Side-chain replacements in a minibinder against glycine cleavage system H protein

The target is glycine cleavage system H protein from Sedimenticola.

Target sequence: MQLPDDRRYSPEHVWALVENNELVVGITDHAQSALGSVVSLDLPAKGQNICTSDICGTIESMKTASDLIAPLNARVVDINDSVEMDPEMINEDPYGEGWLLRLTEFDMEEYHKLLDAGSYQELIE

Starting binder: RRRRRRRRRRRRRRLRRGMSQREFLEIILIKIERNIEEFRRRNLPVPERMLRVREEILRALLQ

A model of the two together, with the target as the first chain:
């Protein structure tokens, strides 16, 4: 699966897309491939503040569990209810319907410090 | 209060990291069965891939 150029990436395999003054967040195709079939999620609550590099959730597959690491300081305004009910959507469409969180109150300057697709590609090679 | 929430999160992580493969599979089986039940409760067809994962877990538990 190709890396979208319209978003930024963290070294912890989280993508972030600016959309209508919100930040949409999910895990990369690299991360979902490494996890295998995702069975369960533990996501932060609506209204919760999350801090850069902190664990803000957990993603569980048949093989293992992985921490969801916040890519930026922000406040959670929405969670993907469809993915909580059907977690394998993360495996099927990690950059689209497999999104996890929508965030607000993030700093665009910090967003631009995240990796672009090319830099992220170099990291995972 | 805050300590209890932190200890609860650490306990879940420790159980996962310190548990056997069988214990891990049993826990995720419970979670996938909850999702299957939610689809049925909403009168929605359960995705075939979800049923397939459940069967894989059951098969692994039989070994």
């Amino acid at each position: 699966m190709q890396l979208p150029d319209d978003r930024r990436y963290s070294p912890e395999h989280v993508w972030a897309l600016v959309e209508n003054n919100e930040l949409v967040v999910g895990i990369t195709d690299h991360a979902q491939s490494a996890l295998g079939s995702v069975v369960s999620l533990d996501l932060p609550a609506k209204g919760q503040n999350i801090c850069t590099s902190d664990i803000c959730g957990t993603i569980e597959s048949m093989k293992t569990a992985s921490d969801l690491i916040a890519p930026l300081n922000a406040r959670v305004v929405d969670i993907n209810d469809s993915v909580e009910m059907d977690p394998e959507m993360i495996n099927e469409d990690p950059y689209g319907e497999g999104w996890l969180l929508r965030l607000t109150e993030f700093d665009m300057e910090e967003y631009h410090k995240l990796l672009d697709a090319g830099s992220y590609q170099e990291l995972i090679e | 209060r805050r300590r209890r929430r932190r200890r609860r999160r650490r306990r879940r992580r420790r159980l996962r990291r310190g548990m056997s493969q069988r214990e891990f599979l049993e826990i995720i089986l419970i979670k996938i069965e909850r999702n299957i039940e939610e689809f049925r409760r909403r009168n929605l067809p359960v995705p075939e891939r979800m049923l397939r994962v459940r069967e894989e877990i059951l098969r692994a538990l039989l070994q």

All structures and changes in binding described here are computed predictions, not measurements.

1. What does R12H/F39V do, given that the binder's Arg12 in helix 1 has no lasting target contact and its Phe39 in helix 2 rests on target Met85 and Asp86? Result: The variant ranks far worse than the starting design, which remains the baseline. It cannot be placed reliably on the target. Valine may be too small to cover the ring's patch, but the two replacements are not separated here.

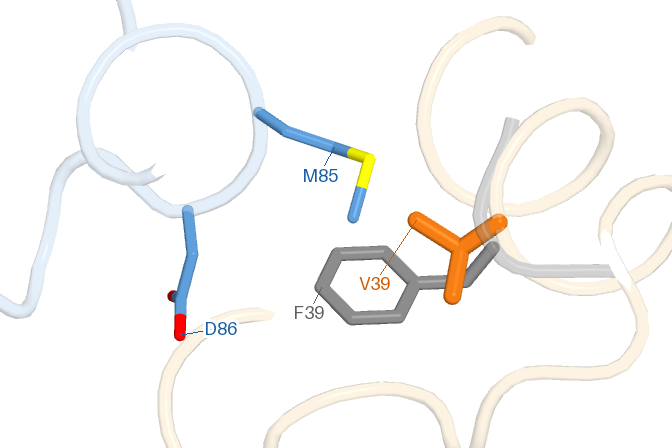
F39V laid onto the earlier pose near target Met85 and Asp86, with the old side chain gray, the new one orange and target residues blue. Here and below, any dashes link polar atoms that lie close in one sampled model; the description keeps to bonds found in a majority of the models.

2. What about F39R alone, which exchanges the same ring over target Met85 and Asp86 for a charged chain? Result: Predicted binding is greatly reduced, and no dependable binding position emerges. Although arginine could in principle pair with aspartate, this spot seems to need a broad nonpolar face.

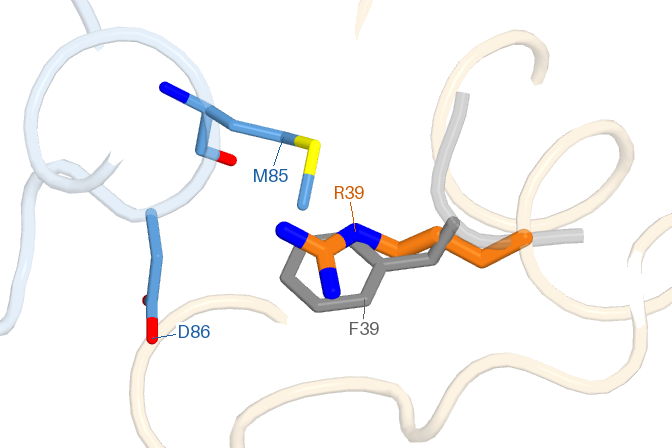
F39R laid onto the earlier pose beside target Met85 and Asp86.

3. How does I28R/R42V fare, when the binder's Ile28 touches target Met62 and its Arg42 lies against target Met85, both from helix 2? Result: It ranks far worse, with an uncertain placement. Putting a charge against one methionine or shortening the side chain that reaches the other could each be responsible.

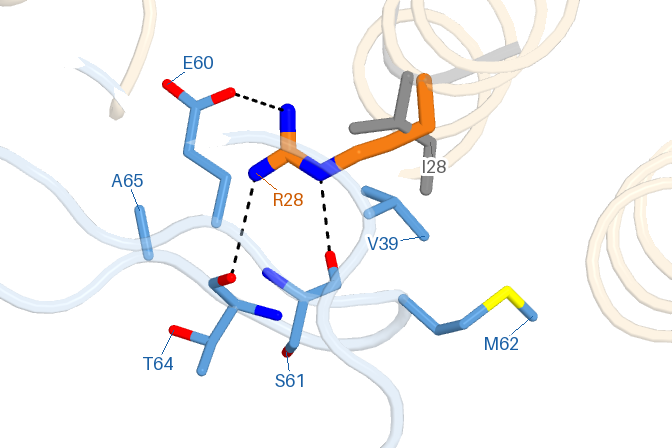
I28R among target Val39, Glu60, Met62 and their neighbors.

4. What follows from E38I/F39L, where both old binder residues touch target Met85 and Phe39 also meets target Asp86? Result: The pair is predicted to be very harmful. Ile38 only grazes Met85, and Leu39 holds no lasting contact. The binder shifts, gaining hydrogen bonds from helix 1 but losing the salt bridge between its Lys31 and target Glu60. Nonpolar character alone is apparently not enough here.

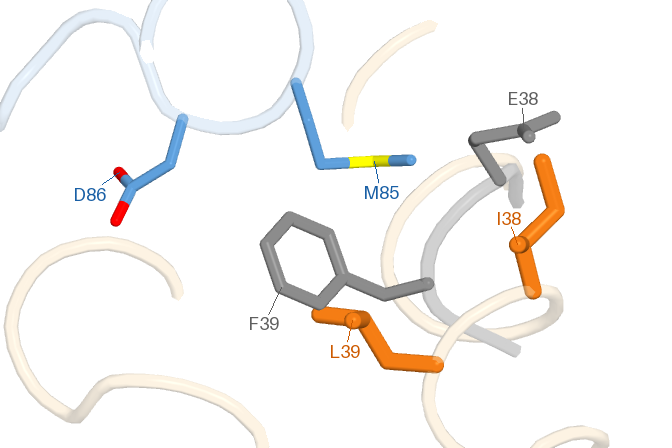
F39L and E38I with target Met85 and Asp86.

5. What is the effect of F24H/E38Y, replacing the binder's helix 2 ring against target Met62, Lys63 and Thr64 and its glutamate against target Met85? Result: Predicted binding falls sharply, and the model finds no trustworthy arrangement. Histidine may cover the target loop less well, or tyrosine may crowd Met85.

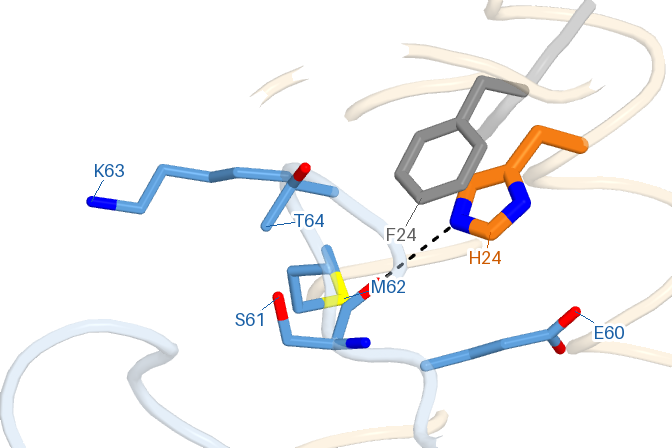
F24H beside the target stretch from Glu60 to Thr64.

6. What happens with R16Y, at a helix 1 position where the binder's arginine makes no lasting target contact? Result: Predicted binding is improved, and this becomes the baseline. Tyr16 hydrogen-bonds to target Glu60 and sits against target Ala65. A rigid ring with a hydroxyl tip probably suits this mix of nonpolar and acidic surface better than a flexible arginine.

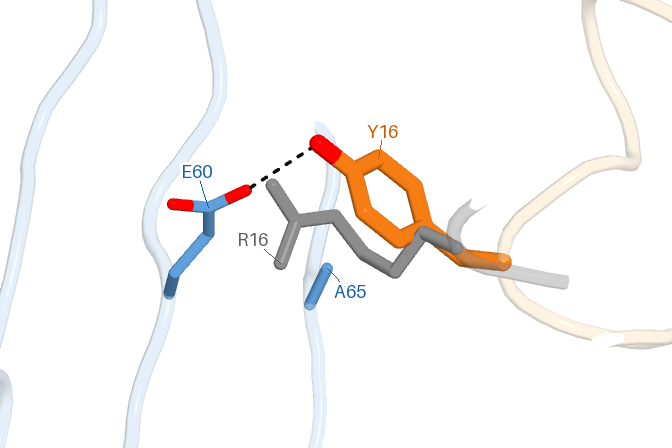
R16Y with target Glu60 and Ala65.

7. How does I28Q/P47R compare, with the binder's Ile28 now resting on target Val39 and its loop residue Pro47 just brushing target Asp86? Result: It ranks far below the baseline. Gln28 hydrogen-bonds to target Glu60 and touches target Met62, while Arg47 forms a salt bridge with Asp86. However, the binder shifts, and its Ile32 and Asn35 leave target Val39 and Met85, respectively. The polar gains may not repay the lost packing.

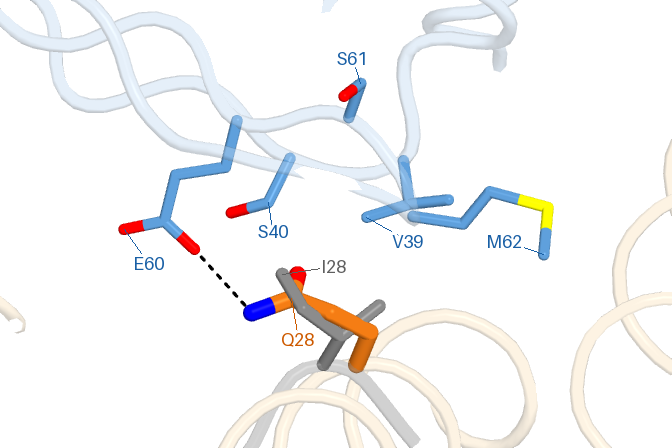
I28Q near target Val39, Glu60 and Met62.

8. What does R49K/E56L do in helix 3, where the binder's Arg49 forms salt bridges with target Asp86 and Glu92 and lies along Glu88, and its Glu56 touches target Met62? Result: Predicted binding is much reduced. Both new residues keep the old contacts, though the binder's Asn35 loses target Met85 and its Met50 loses target Asp86. These losses do not obviously account for so large a drop.

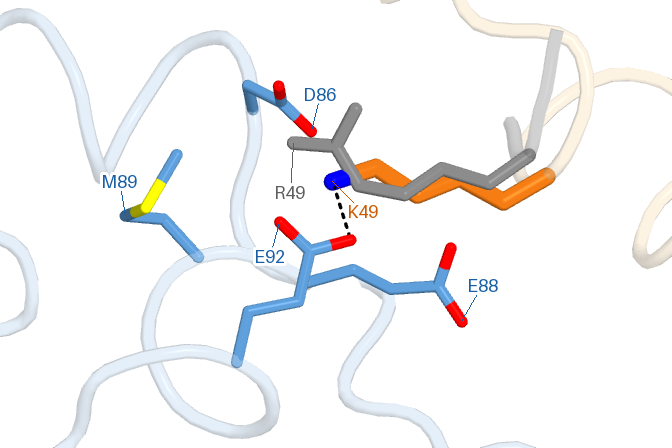
R49K facing target Asp86, Glu88, Met89 and Glu92.

9. What comes of I28F, which sets a ring where the binder's isoleucine meets target Val39? Result: The variant ranks far worse. Phe28 reaches both Val39 and target Met62, but the binder moves. Its Tyr16, Phe24 and Ile32 lose target Ala65, Thr64 and Val39, respectively. The ring probably fits poorly enough to displace its neighbors.

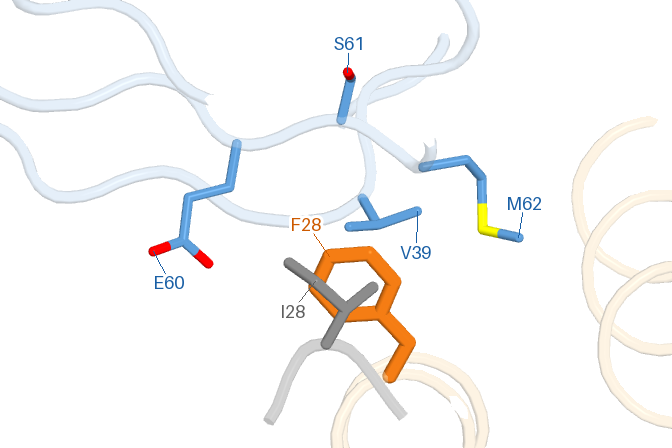
I28F with target Val39, Glu60, Ser61 and Met62.

10. What about R49P/E56Q, again changing the binder's link to target Asp86, Glu88 and Glu92 and its contact with target Met62? Result: This combination is predicted to be very harmful. Gln56 stays on Met62, but Pro49 forms no salt bridges and only skims Glu88 and Glu92. Lost charge pairing is a plausible cause, and proline may also disturb the helix.

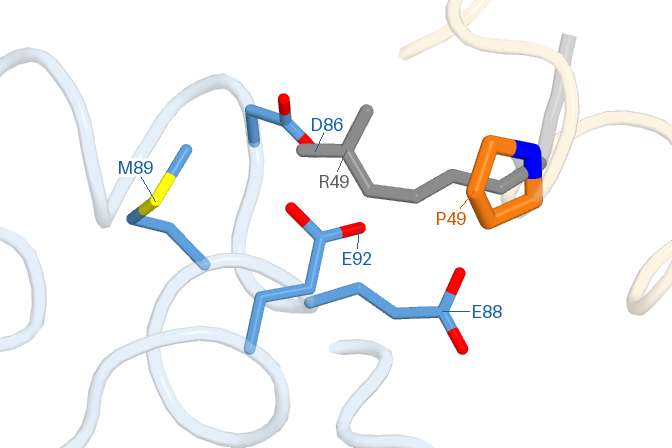
R49P near target Asp86, Glu88, Met89 and Glu92.

11. How does Q21R/F24Y fare in helix 2, where the binder's Gln21 lightly touches target Met62 and Lys63 and its Phe24 lies against target Lys63 and Thr64? Result: It ranks better and is carried forward as the baseline. Arg21 hydrogen-bonds to the backbone of Met62 and Lys63. Tyr24 stays against Thr64 and hydrogen-bonds to the target backbone at Ser61, Thr64 and Ala65, while the binder's Glu56 leaves Met62. Satisfying the loop's exposed backbone groups likely helps, though neither replacement can be credited alone.

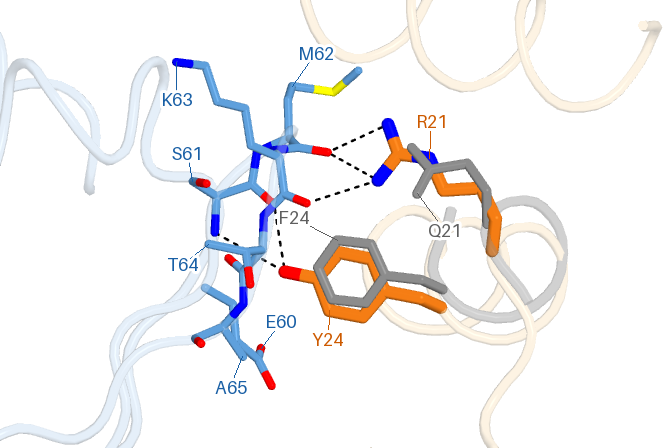
F24Y and Q21R along the target stretch from Glu60 to Ala65.

12. What is the effect of R10A/G18A, at binder positions in helix 1 and the following loop that have no lasting target contact? Result: Predicted binding is essentially unchanged, and the baseline stays. Neither alanine engages the target, which probably explains the tolerance.

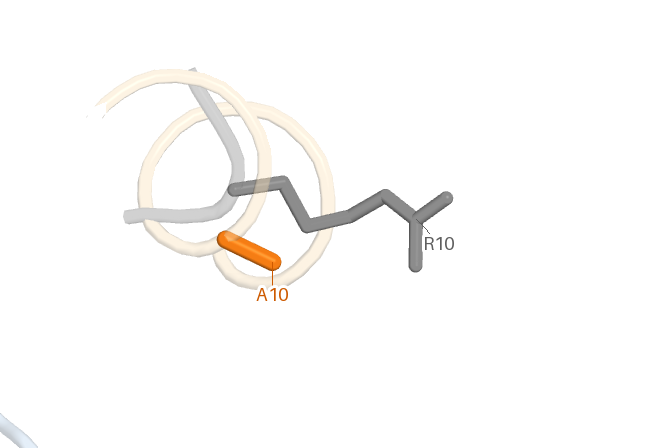
R10A, with no target residue close enough to draw.

13. What happens when R49S alone replaces the binder arginine that pairs with target Asp86 and Glu92 and lies along Glu88? Result: Predicted binding is reduced. Ser49 hydrogen-bonds to Glu88, but the salt bridges are gone. A short, neutral side chain seems a poor match for this acidic cluster.

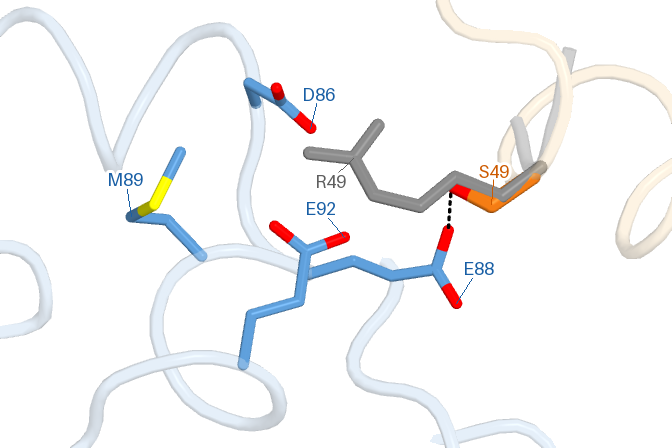
R49S with target Asp86, Glu88, Met89 and Glu92.

14. How does R4N/I32V compare, given that the binder's Arg4 in helix 1 has no lasting target contact and its Ile32 in helix 2 sits on target Val39? Result: It ranks worse. Asn4 makes no lasting contact either and Val32 still meets Val39, so the contacts offer no clear explanation.

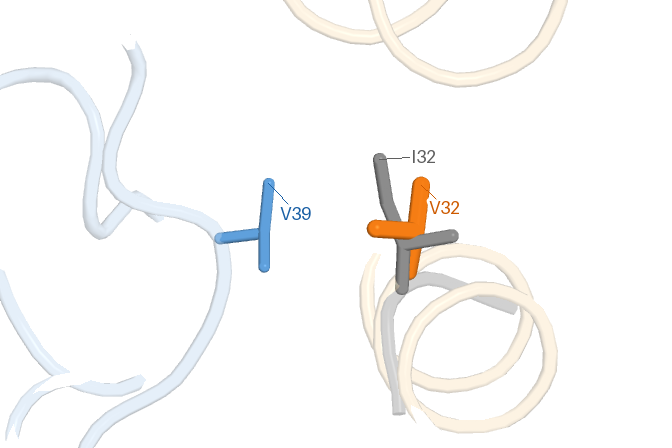
I32V beside target Val39.

15. What does I32V do by itself, trimming a methyl group from the binder side chain on target Val39? Result: It is predicted to be harmful, so it could account for the previous step. Val32 keeps its contact and the binder's Glu56 regains target Met62, but its Asn35 loses a hydrogen bond to the backbone of target Glu84. Isoleucine probably fills the space more snugly.

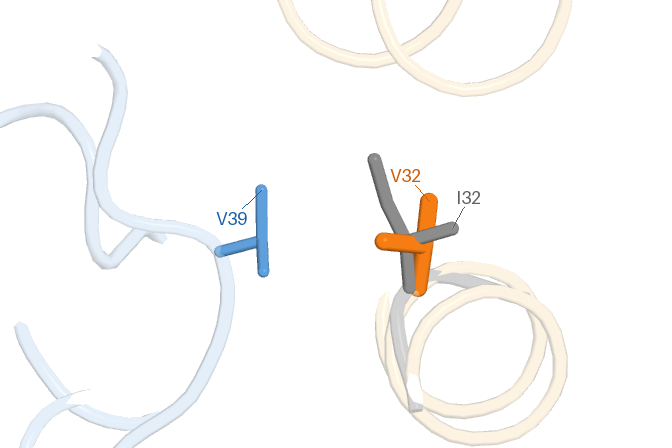
I32V as a single replacement, next to target Val39.

16. What follows from R9P, at a helix 1 position with no lasting target contact? Result: The variant ranks about level with the baseline and is not kept. The binder's Pro9 also makes no lasting contact, suggesting that the interface depends little on this part of the helix.

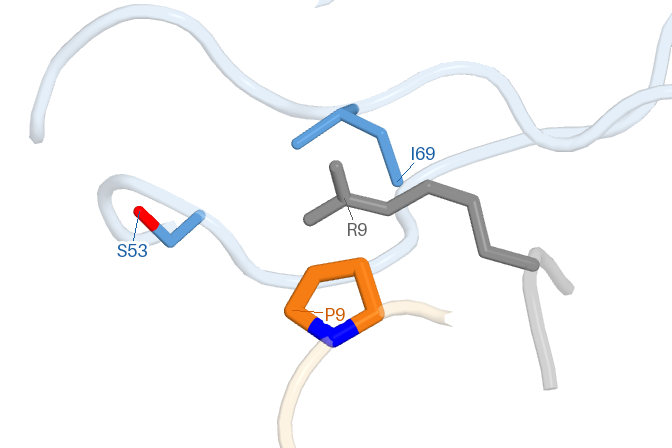
R9P with the old binder laid onto the new pose, and target Ser53 and Ile69.

17. What about R59A, which shortens a helix 3 arginine that has no lasting hold on the target? Result: It is predicted to be harmless but brings no gain, so the baseline stands. The binder's Ala59 is likewise outside the interface.

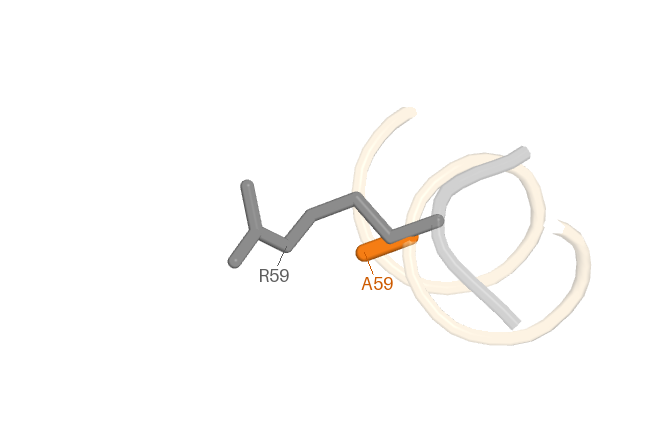
R59A, with no target residue near enough to show.

18. How does R12I fare, putting a nonpolar side chain in place of a helix 1 arginine with no lasting target contact? Result: Predicted binding stays about the same, and the replacement is not adopted. The binder's Ile12 brushes target Asp42, Thr58 and Glu60, probably too lightly to matter.

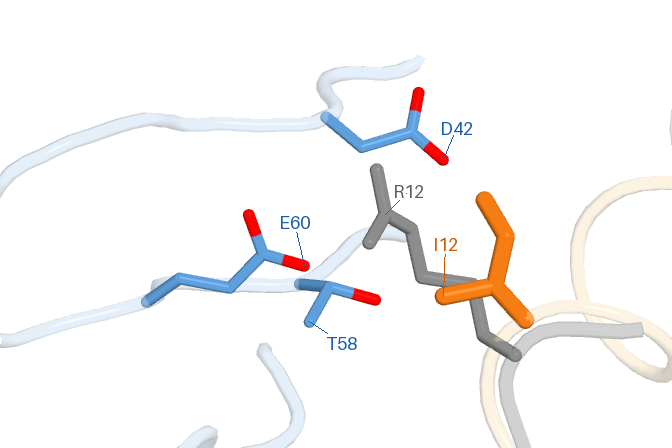
R12I near target Asp42, Thr58 and Glu60.

The best design overall is the one from step 11, carrying R16Y/Q21R/F24Y. It ranks far better than the start, and its interface is predicted with confidence.

Final binder: RRRRRRRRRRRRRRLYRGMSRREYLEIILIKIERNIEEFRRRNLPVPERMLRVREEILRALLQ

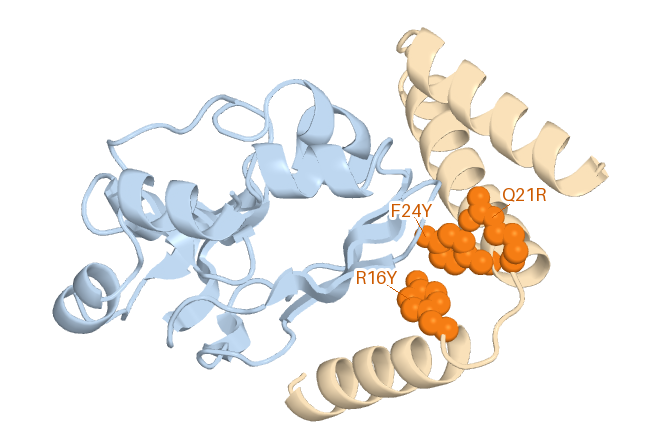
The final complex, with the target pale blue, the binder pale orange and side chains that differ from the start as orange spheres.

What does this target want from a binder? Along target Glu60 to Ala65, the predictions favor side chains that offer hydrogen bonds: the binder's Tyr16 to Glu60, and its Arg21 and Tyr24 together to the backbone, with both rings also lying against the target. They favor isoleucine at binder positions 28 and 32 over target Val39 and Met62, and phenylalanine at 39 over target Met85 and Asp86. Arginine is favored at binder position 49, facing target Asp86, Glu88 and Glu92.

The modelled interface also uses the binder's Lys31 to pair with target Asp42 and Glu60, and its Asn35, Glu38 and Arg42 to surround target Met85. The binder's Met50 meets target Asp86, and its Val53 and Ile57 meet target Met62. None of these is tested by a single replacement.

The predictions argue against a ring at binder position 28, a smaller side chain at 32, arginine in place of Phe39 and loss of the charge at 49. Polar residues at 28 and smaller ones at 39 also rank poorly, though only in paired replacements. Binder positions 9, 10, 12, 18 and 59 can tolerate change, but none yields a predicted gain.